Side-chain substitutions in a minibinder against a DNA-binding protein

The target was a DNA-binding protein, or possibly one domain of it. The site was mostly helical, with nonpolar side chains among polar and charged ones, and the binder was a three-helix minibinder of 82 residues. All structures were computed models, and the binding outcomes were predicted from them rather than measured.

Target sequence: MAHPKETRDALRRAYVLDRQSLEVAAAMFGVSYGTARRWKQQAEAEGDDWDKAQSAQLLAGGGLEDVARQVLAGLVTQFQATMEAIQVDADIKPAVKVQLLASLADAYNKTVSASKRVLPETSALATAMEVLQRLASFIRERFPQHAQAFAEVLEPFGEVIAKELG

Starting binder: NDKKEALRYYFPVVYYAINVLSDSSSSSNIALRAEIVNTAARLYERATRIAESDGPITEEERRELRETSSELFRLAIELKFQ

At the start, binder helix 1 lay along target Leu64, Val67, Val71 and Leu75. Helix 2 ran from target Ile86 past Phe79 to Val118, and the end of helix 3 met a charged patch around target Asp49. Each mutant was made from, and compared with, the best design so far, called the template.

The first mutant changed leucine 21 to phenylalanine and lysine 80 to arginine, and was predicted to perform worse than the template. Leu21 in helix 1 had rested on target Gln78, while Lys80 in helix 3 had formed salt bridges with target Asp49 and Asp51. Neither replacement held a steady contact, and the binder shifted, even though arginine preserved the positive charge.

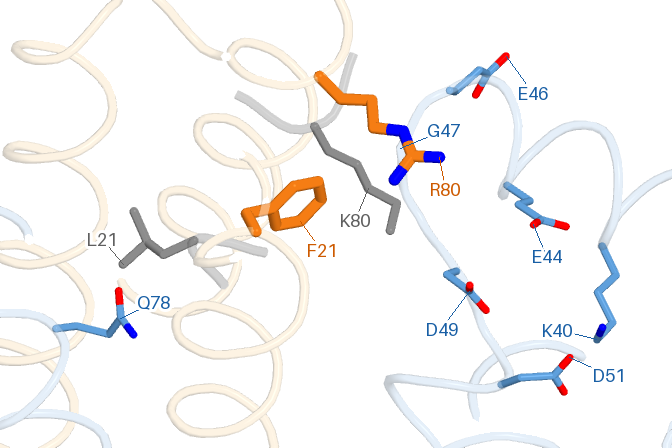
Lysine 80 to arginine and leucine 21 to phenylalanine near target Asp49, Asp51 and Gln78, with old side chains gray, new ones orange and target residues blue. Throughout, dashed lines are the polar contacts of just the one model drawn; the description keeps to bonds found in a majority of the models.

Changing tyrosine 15 to leucine and glutamate 45 to tyrosine seemed to leave predicted affinity where it was. Leu15 in helix 1 touched target Leu58 as the tyrosine had, so that contact did not require a ring. Tyr45 in helix 2 kept target Ala114 and added Lys110, with no net benefit to the mutant. The template stayed.

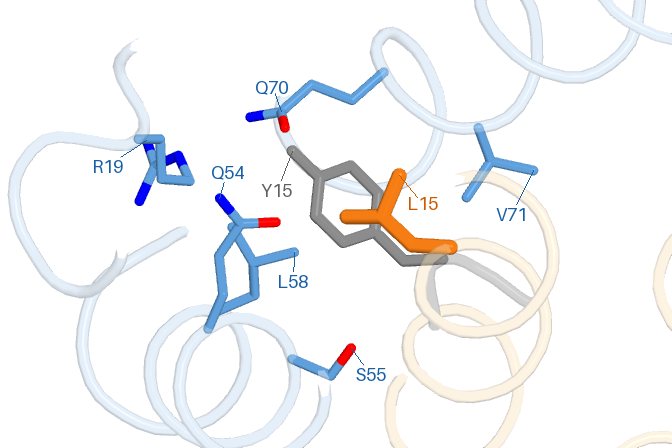
Tyrosine 15 to leucine, with target Leu58, Gln70 and Val71.

For proline 12 to valine, isoleucine 18 to leucine and leucine 21 to glutamate, all in helix 1, the prediction in short was little change. Val12 gave up target Leu59, Leu18 traded target Val71 and Gly74 for Gln78, and Glu21 had no lasting partner. Binder Ser22 and Arg33 lost their hydrogen bonds to target Gln78, but gains elsewhere, including a bond from binder Ser27 to target Asp89, may have compensated.

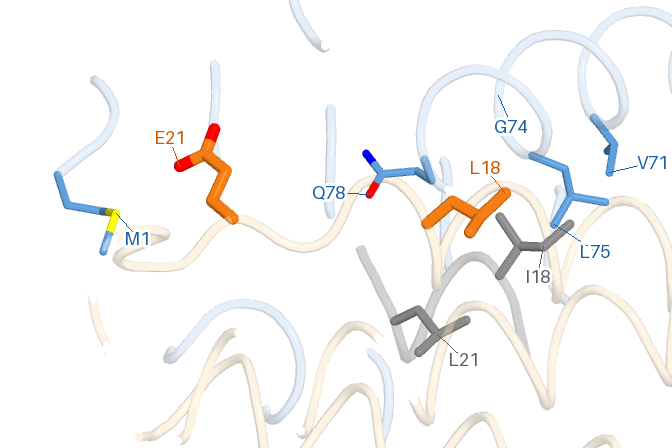
Isoleucine 18 to leucine and leucine 21 to glutamate, with target Val71, Gly74, Leu75 and Gln78.

Together, tyrosine 15 to phenylalanine, leucine 21 to tyrosine and glutamate 52 to tyrosine left the binder's predicted hold far looser. Phe15 still met target Leu58, and Tyr21 added hydrogen bonding to target Thr82. Tyr52 in helix 2, however, exchanged a salt bridge with target Arg117 for packing against Val118, and binder Phe11 and Ile18 lost some nonpolar contact. The missing charge pair was a plausible cause, though it was not isolated.

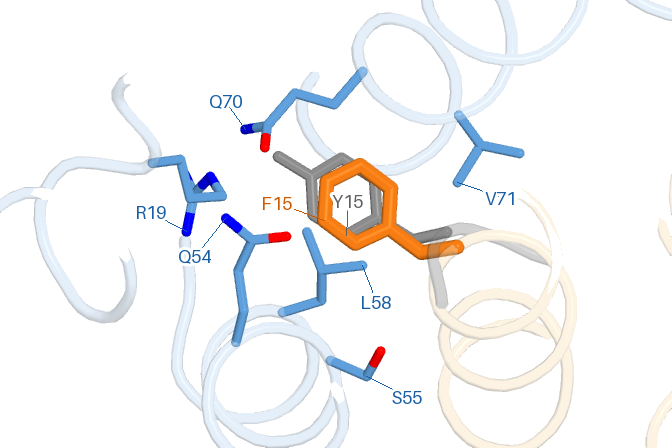
Tyrosine 15 to phenylalanine, with target Leu58, Gln70 and Val71.

Next came phenylalanine 11 to tyrosine, tyrosine 16 to histidine and isoleucine 30 to threonine, giving a binder predicted to be about as tight as the template. Tyr11 retained target Leu64, Val67 and Ala68, whereas His16 let go of target Asp49, Asp51 and Lys52. In helix 2, the smaller, polar Thr30 lost target Ile86 and Ile92 but hydrogen-bonded to Asp89, perhaps offsetting the losses.

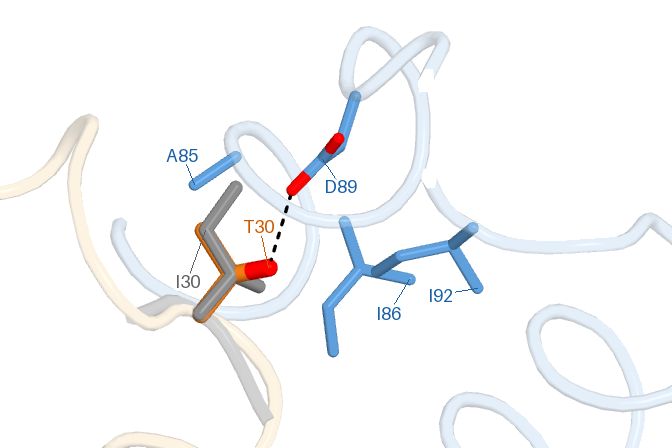
Isoleucine 30 to threonine near target Ala85, Ile86, Asp89 and Ile92, with the old binder laid onto the new pose.

The mutant with tyrosine 15 to methionine and valine 37 to leucine performed better than the template in the prediction. The flexible Met15 lay against target Gln70 and Val71 instead of Leu58. Leu37 in helix 2, a carbon longer than valine, kept target Gln78, Phe79 and Leu104 and also reached Thr82. Either may have fitted the surface more closely. Both substitutions were carried forward in the new template.

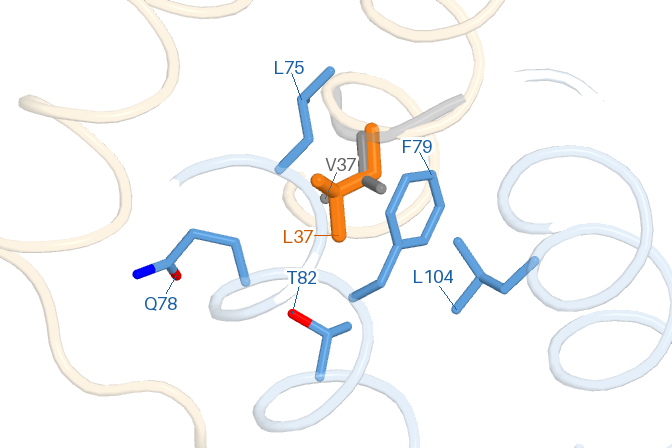
Valine 37 to leucine near target Gln78, Phe79, Thr82 and Leu104, with the old binder laid onto the new pose.

Changing phenylalanine 11 to valine and tyrosine 44 to asparagine appeared to lower predicted affinity. Phe11 had covered target Val67, Ala68 and Val71, of which valine reached only Val67. Tyr44 in helix 2 had spanned from target Val71 and Leu75 to Thr111, Ala114 and Ser115, a surface that asparagine merely grazed. Replacing both rings with short side chains probably left the interface underfilled.

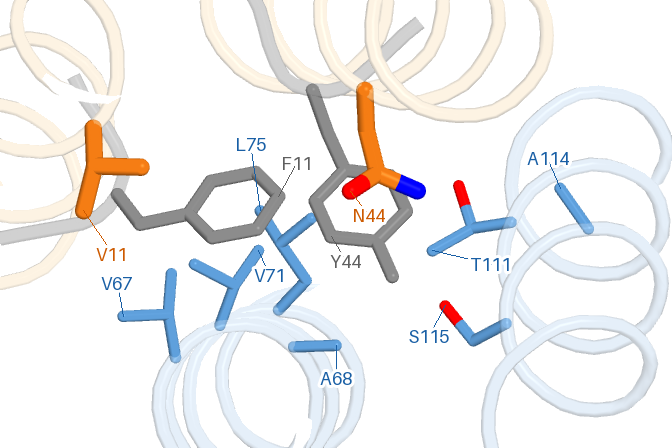
Tyrosine 44 to asparagine and phenylalanine 11 to valine, with target Val67, Val71, Leu75 and Thr111.

For isoleucine 18 to valine, arginine 33 to tryptophan and leucine 37 to phenylalanine, the forecast was much worse binding. In the template, Ile18 had sat on target Val71, Gly74 and Leu75, Arg33 had hydrogen-bonded to target Gln78, and Leu37 had packed against that same glutamine. The mutant could not be placed reliably, so crowding by the new rings was only a possible explanation.

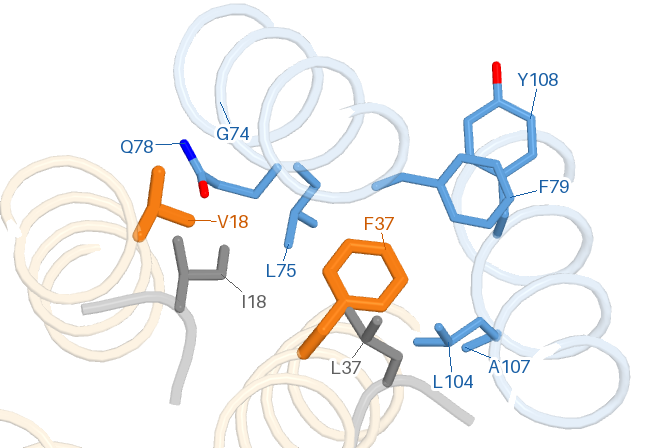
Leucine 37 to phenylalanine and isoleucine 18 to valine, with target Leu75, Gln78, Phe79 and Leu104.

Leucine 7 to isoleucine with phenylalanine 73 to glutamine left the modelled hold as it was. Ile7, similar to leucine in size and character, maintained the helix 1 contact with target Leu64. Position 73 in helix 3 had no steady target partner before or after.

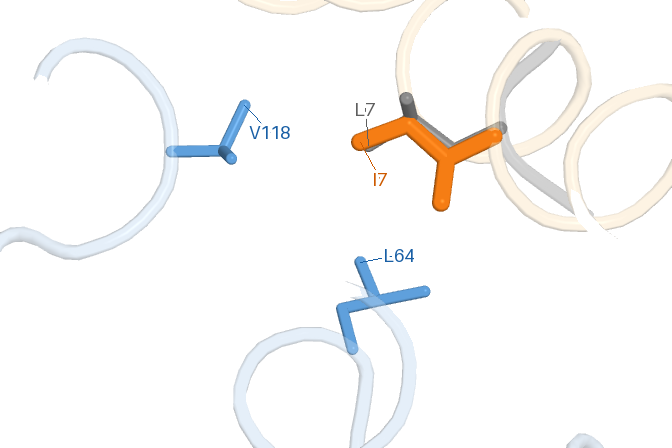
Leucine 7 to isoleucine near target Leu64 and Val118, with the old binder laid onto the new pose.

Another mutant combined arginine 33 to glutamate with phenylalanine 73 to tyrosine, and was expected to bind about as tightly as the template. Glu33 lost the hydrogen bond to target Gln78 and only brushed Thr82, while Tyr73 scarcely reached target Lys52. New contacts elsewhere, including a salt bridge from binder Asp23 to target Lys40, may have made up the difference.

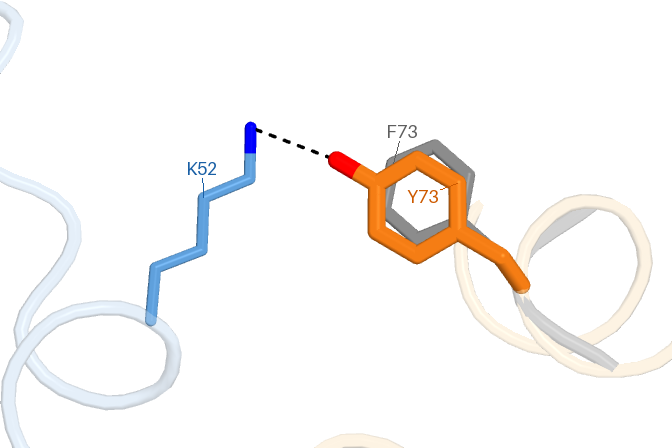
Phenylalanine 73 to tyrosine near target Lys52, with the old binder laid onto the new pose.

With tyrosine 16 to aspartate, glutamate 45 to phenylalanine and glutamate 52 to aspartate, the binder was predicted to perform far worse. Tyr16 had no stable contact in this template, but both glutamates had formed salt bridges with target Arg117. Removing one charge and shortening the other's reach may have disrupted that pairing, although no trustworthy pose emerged to show it.

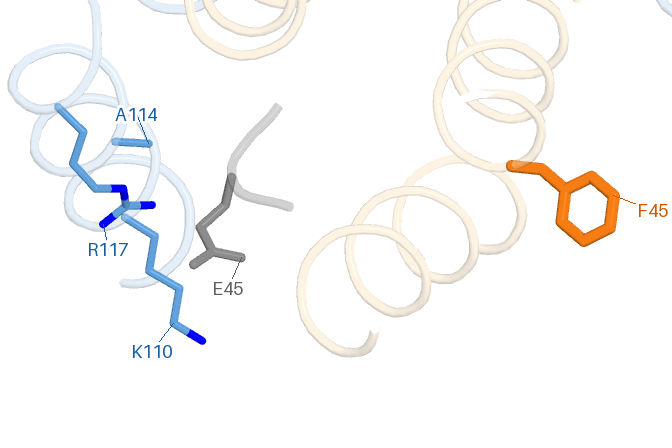
Glutamate 45 to phenylalanine near target Lys110, Ala114 and Arg117, with the mutant laid onto the template's pose.

Phenylalanine 11 to tyrosine with proline 12 to tryptophan seemed to leave computed affinity about level. Tyr11 kept a ring against target Val67 and Ala68. Where Pro12 had lacked a steady partner in this template, Trp12 lay on target Lys52, Ser55 and Ala56 and hydrogen-bonded to the Lys52 backbone. The contacts did not explain why this brought no gain.

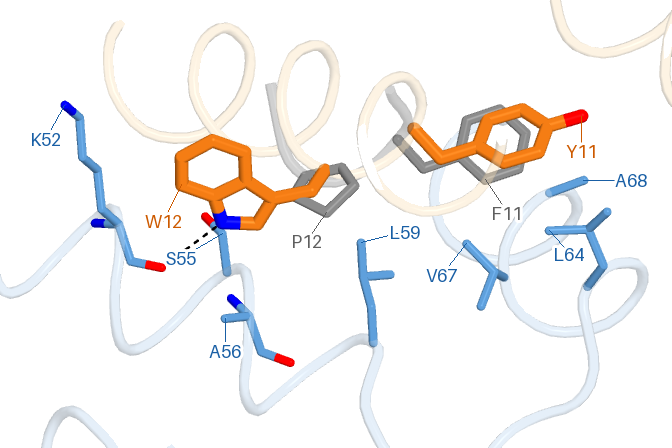
Phenylalanine 11 to tyrosine and proline 12 to tryptophan near target Lys52, Ser55, Leu64 and Val67, with the old binder laid onto the new pose.

For alanine 34 to leucine and tyrosine 44 to alanine, both in helix 2, the prediction came down to far weaker binding. Leu34 kept target Leu104 and added Leu100, but Ala44 gave up the tyrosine's broad packing and only skimmed target Leu72 and Ala114. As with asparagine, a gap at position 44 was the likely problem, though Leu34 may have contributed.

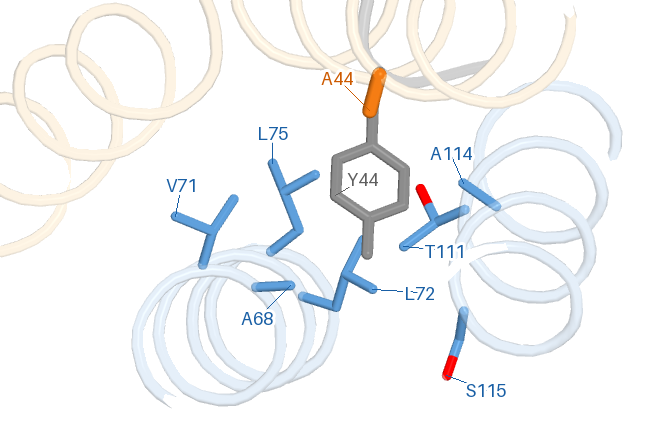
Tyrosine 44 to alanine, with target Val71, Leu72, Leu75, Thr111 and Ala114.

Tyrosine 44 to histidine, glutamate 45 to aspartate and arginine 49 to glutamate left the predicted hold essentially unchanged. His44 packed against target Thr111 and Ala114 and hydrogen-bonded to Ser115. Asp45 preserved the salt bridge to target Arg117, which position 49 hardly touched in either form. A smaller ring with a polar contact could apparently stand in for tyrosine in this setting. The template was retained.

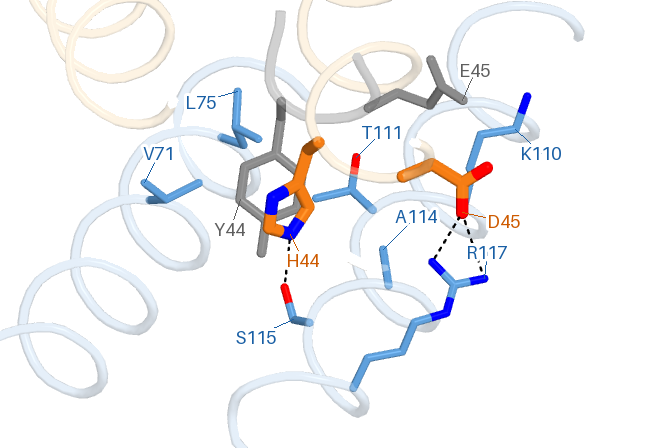
Tyrosine 44 to histidine and glutamate 45 to aspartate, with target Thr111, Ala114, Ser115 and Arg117.

The next pair, arginine 33 to proline and alanine 41 to arginine, gave a binder predicted to be far looser than the template. Arg33 had bonded to target Gln78 and Ala41 had sat against target Ala107, but the mutant had no dependable placement. Since glutamate had been tolerated at position 33, the lost bond seemed a less likely cause than proline distorting helix 2 or arginine overfilling alanine's space.

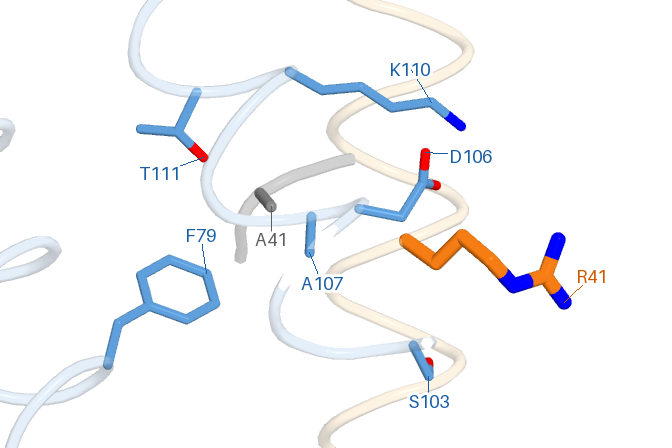
Alanine 41 to arginine near target Phe79, Ala107 and Lys110, with the mutant laid onto the template's pose.

The mutant carrying proline 12 to serine, glutamate 45 to isoleucine and alanine 51 to methionine was predicted to outperform the template. Ser12 gained packing and a backbone hydrogen bond with target Ser55. Ile45 gave up the salt bridge to target Arg117 but lay against Lys110, Thr111 and Ala114. Met51 in helix 2 reached target Leu64, Glu65 and Val118, where alanine had made no steady contact. Wider nonpolar packing and the removal of a helical proline may both have helped. All three substitutions passed into the new template.

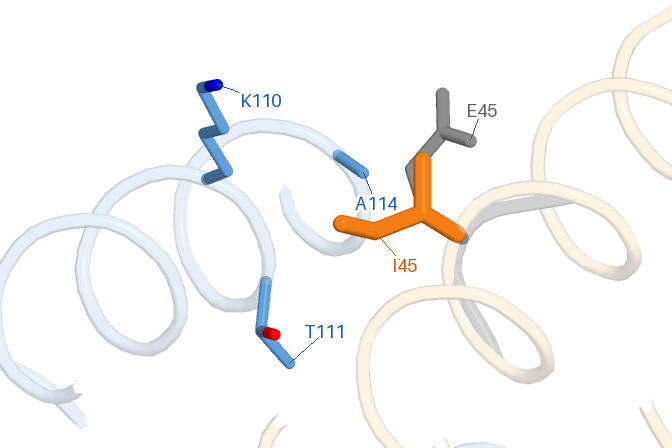
Glutamate 45 to isoleucine near target Lys110, Thr111 and Ala114, with the old binder laid onto the new pose.

Alanine 34 to arginine with glutamate 52 to leucine appeared to leave predicted affinity far lower. Ala34 had faced target Leu104, and Glu52 had rested on target Arg117 and Val118. No reliable complex was obtained. A long, charged side chain may have been ill suited to the leucine surface, or the acid beside target Arg117 may have been missed.

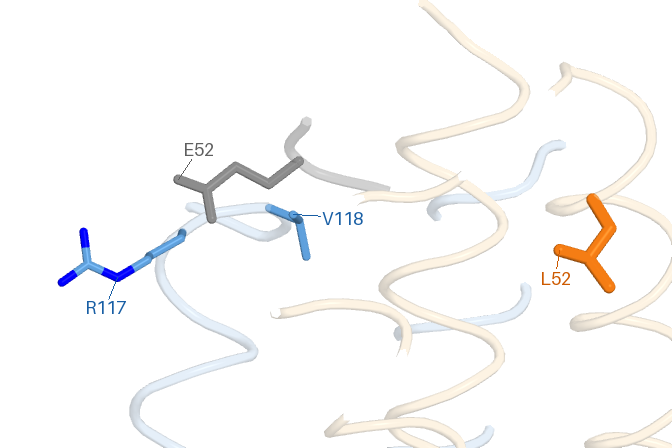
Glutamate 52 to leucine near target Arg117 and Val118, with the mutant laid onto the template's pose.

The best design overall carried proline 12 to serine, tyrosine 15 to methionine, valine 37 to leucine, glutamate 45 to isoleucine and alanine 51 to methionine. It was predicted to bind better than the starting binder, and its interface was modelled with confidence.

Final binder: NDKKEALRYYFSVVMYAINVLSDSSSSSNIALRAEILNTAARLYIRATRIMESDGPITEEERRELRETSSELFRLAIELKFQ

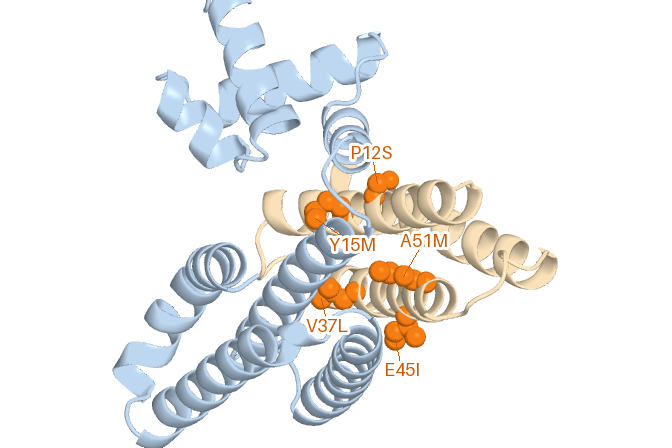
The final complex, with the target pale blue, the binder pale orange and side chains that differ from the start as orange spheres.

The predictions favored broad nonpolar packing from helices 1 and 2. Binder Phe11, Val14, Met15 and Ile18 covered the target helix from Leu64 to Leu75, and binder Tyr44 bridged from there to target Thr111 and Ser115. Mutants with alternative rings at binder positions 11 and 44 held level, while those with short side chains there fell back. The gains came with methionine at 15 plus leucine at 37, and with serine at 12 plus isoleucine at 45 and methionine at 51, so credit belonged to each group as a whole. Around this core, binder Asn19 and Asn38 supplied hydrogen bonds, and binder Asp23 and Lys80 met opposite charges on the target.

The predictions also favored keeping alanine at binder positions 34 and 41 and glutamate at 52, since every mutant that altered one fared far worse, although always alongside other substitutions. With the same caution, they argued against proline within helix 2, large rings at 33 and 37 together, and treating added contacts alone as evidence of a better design.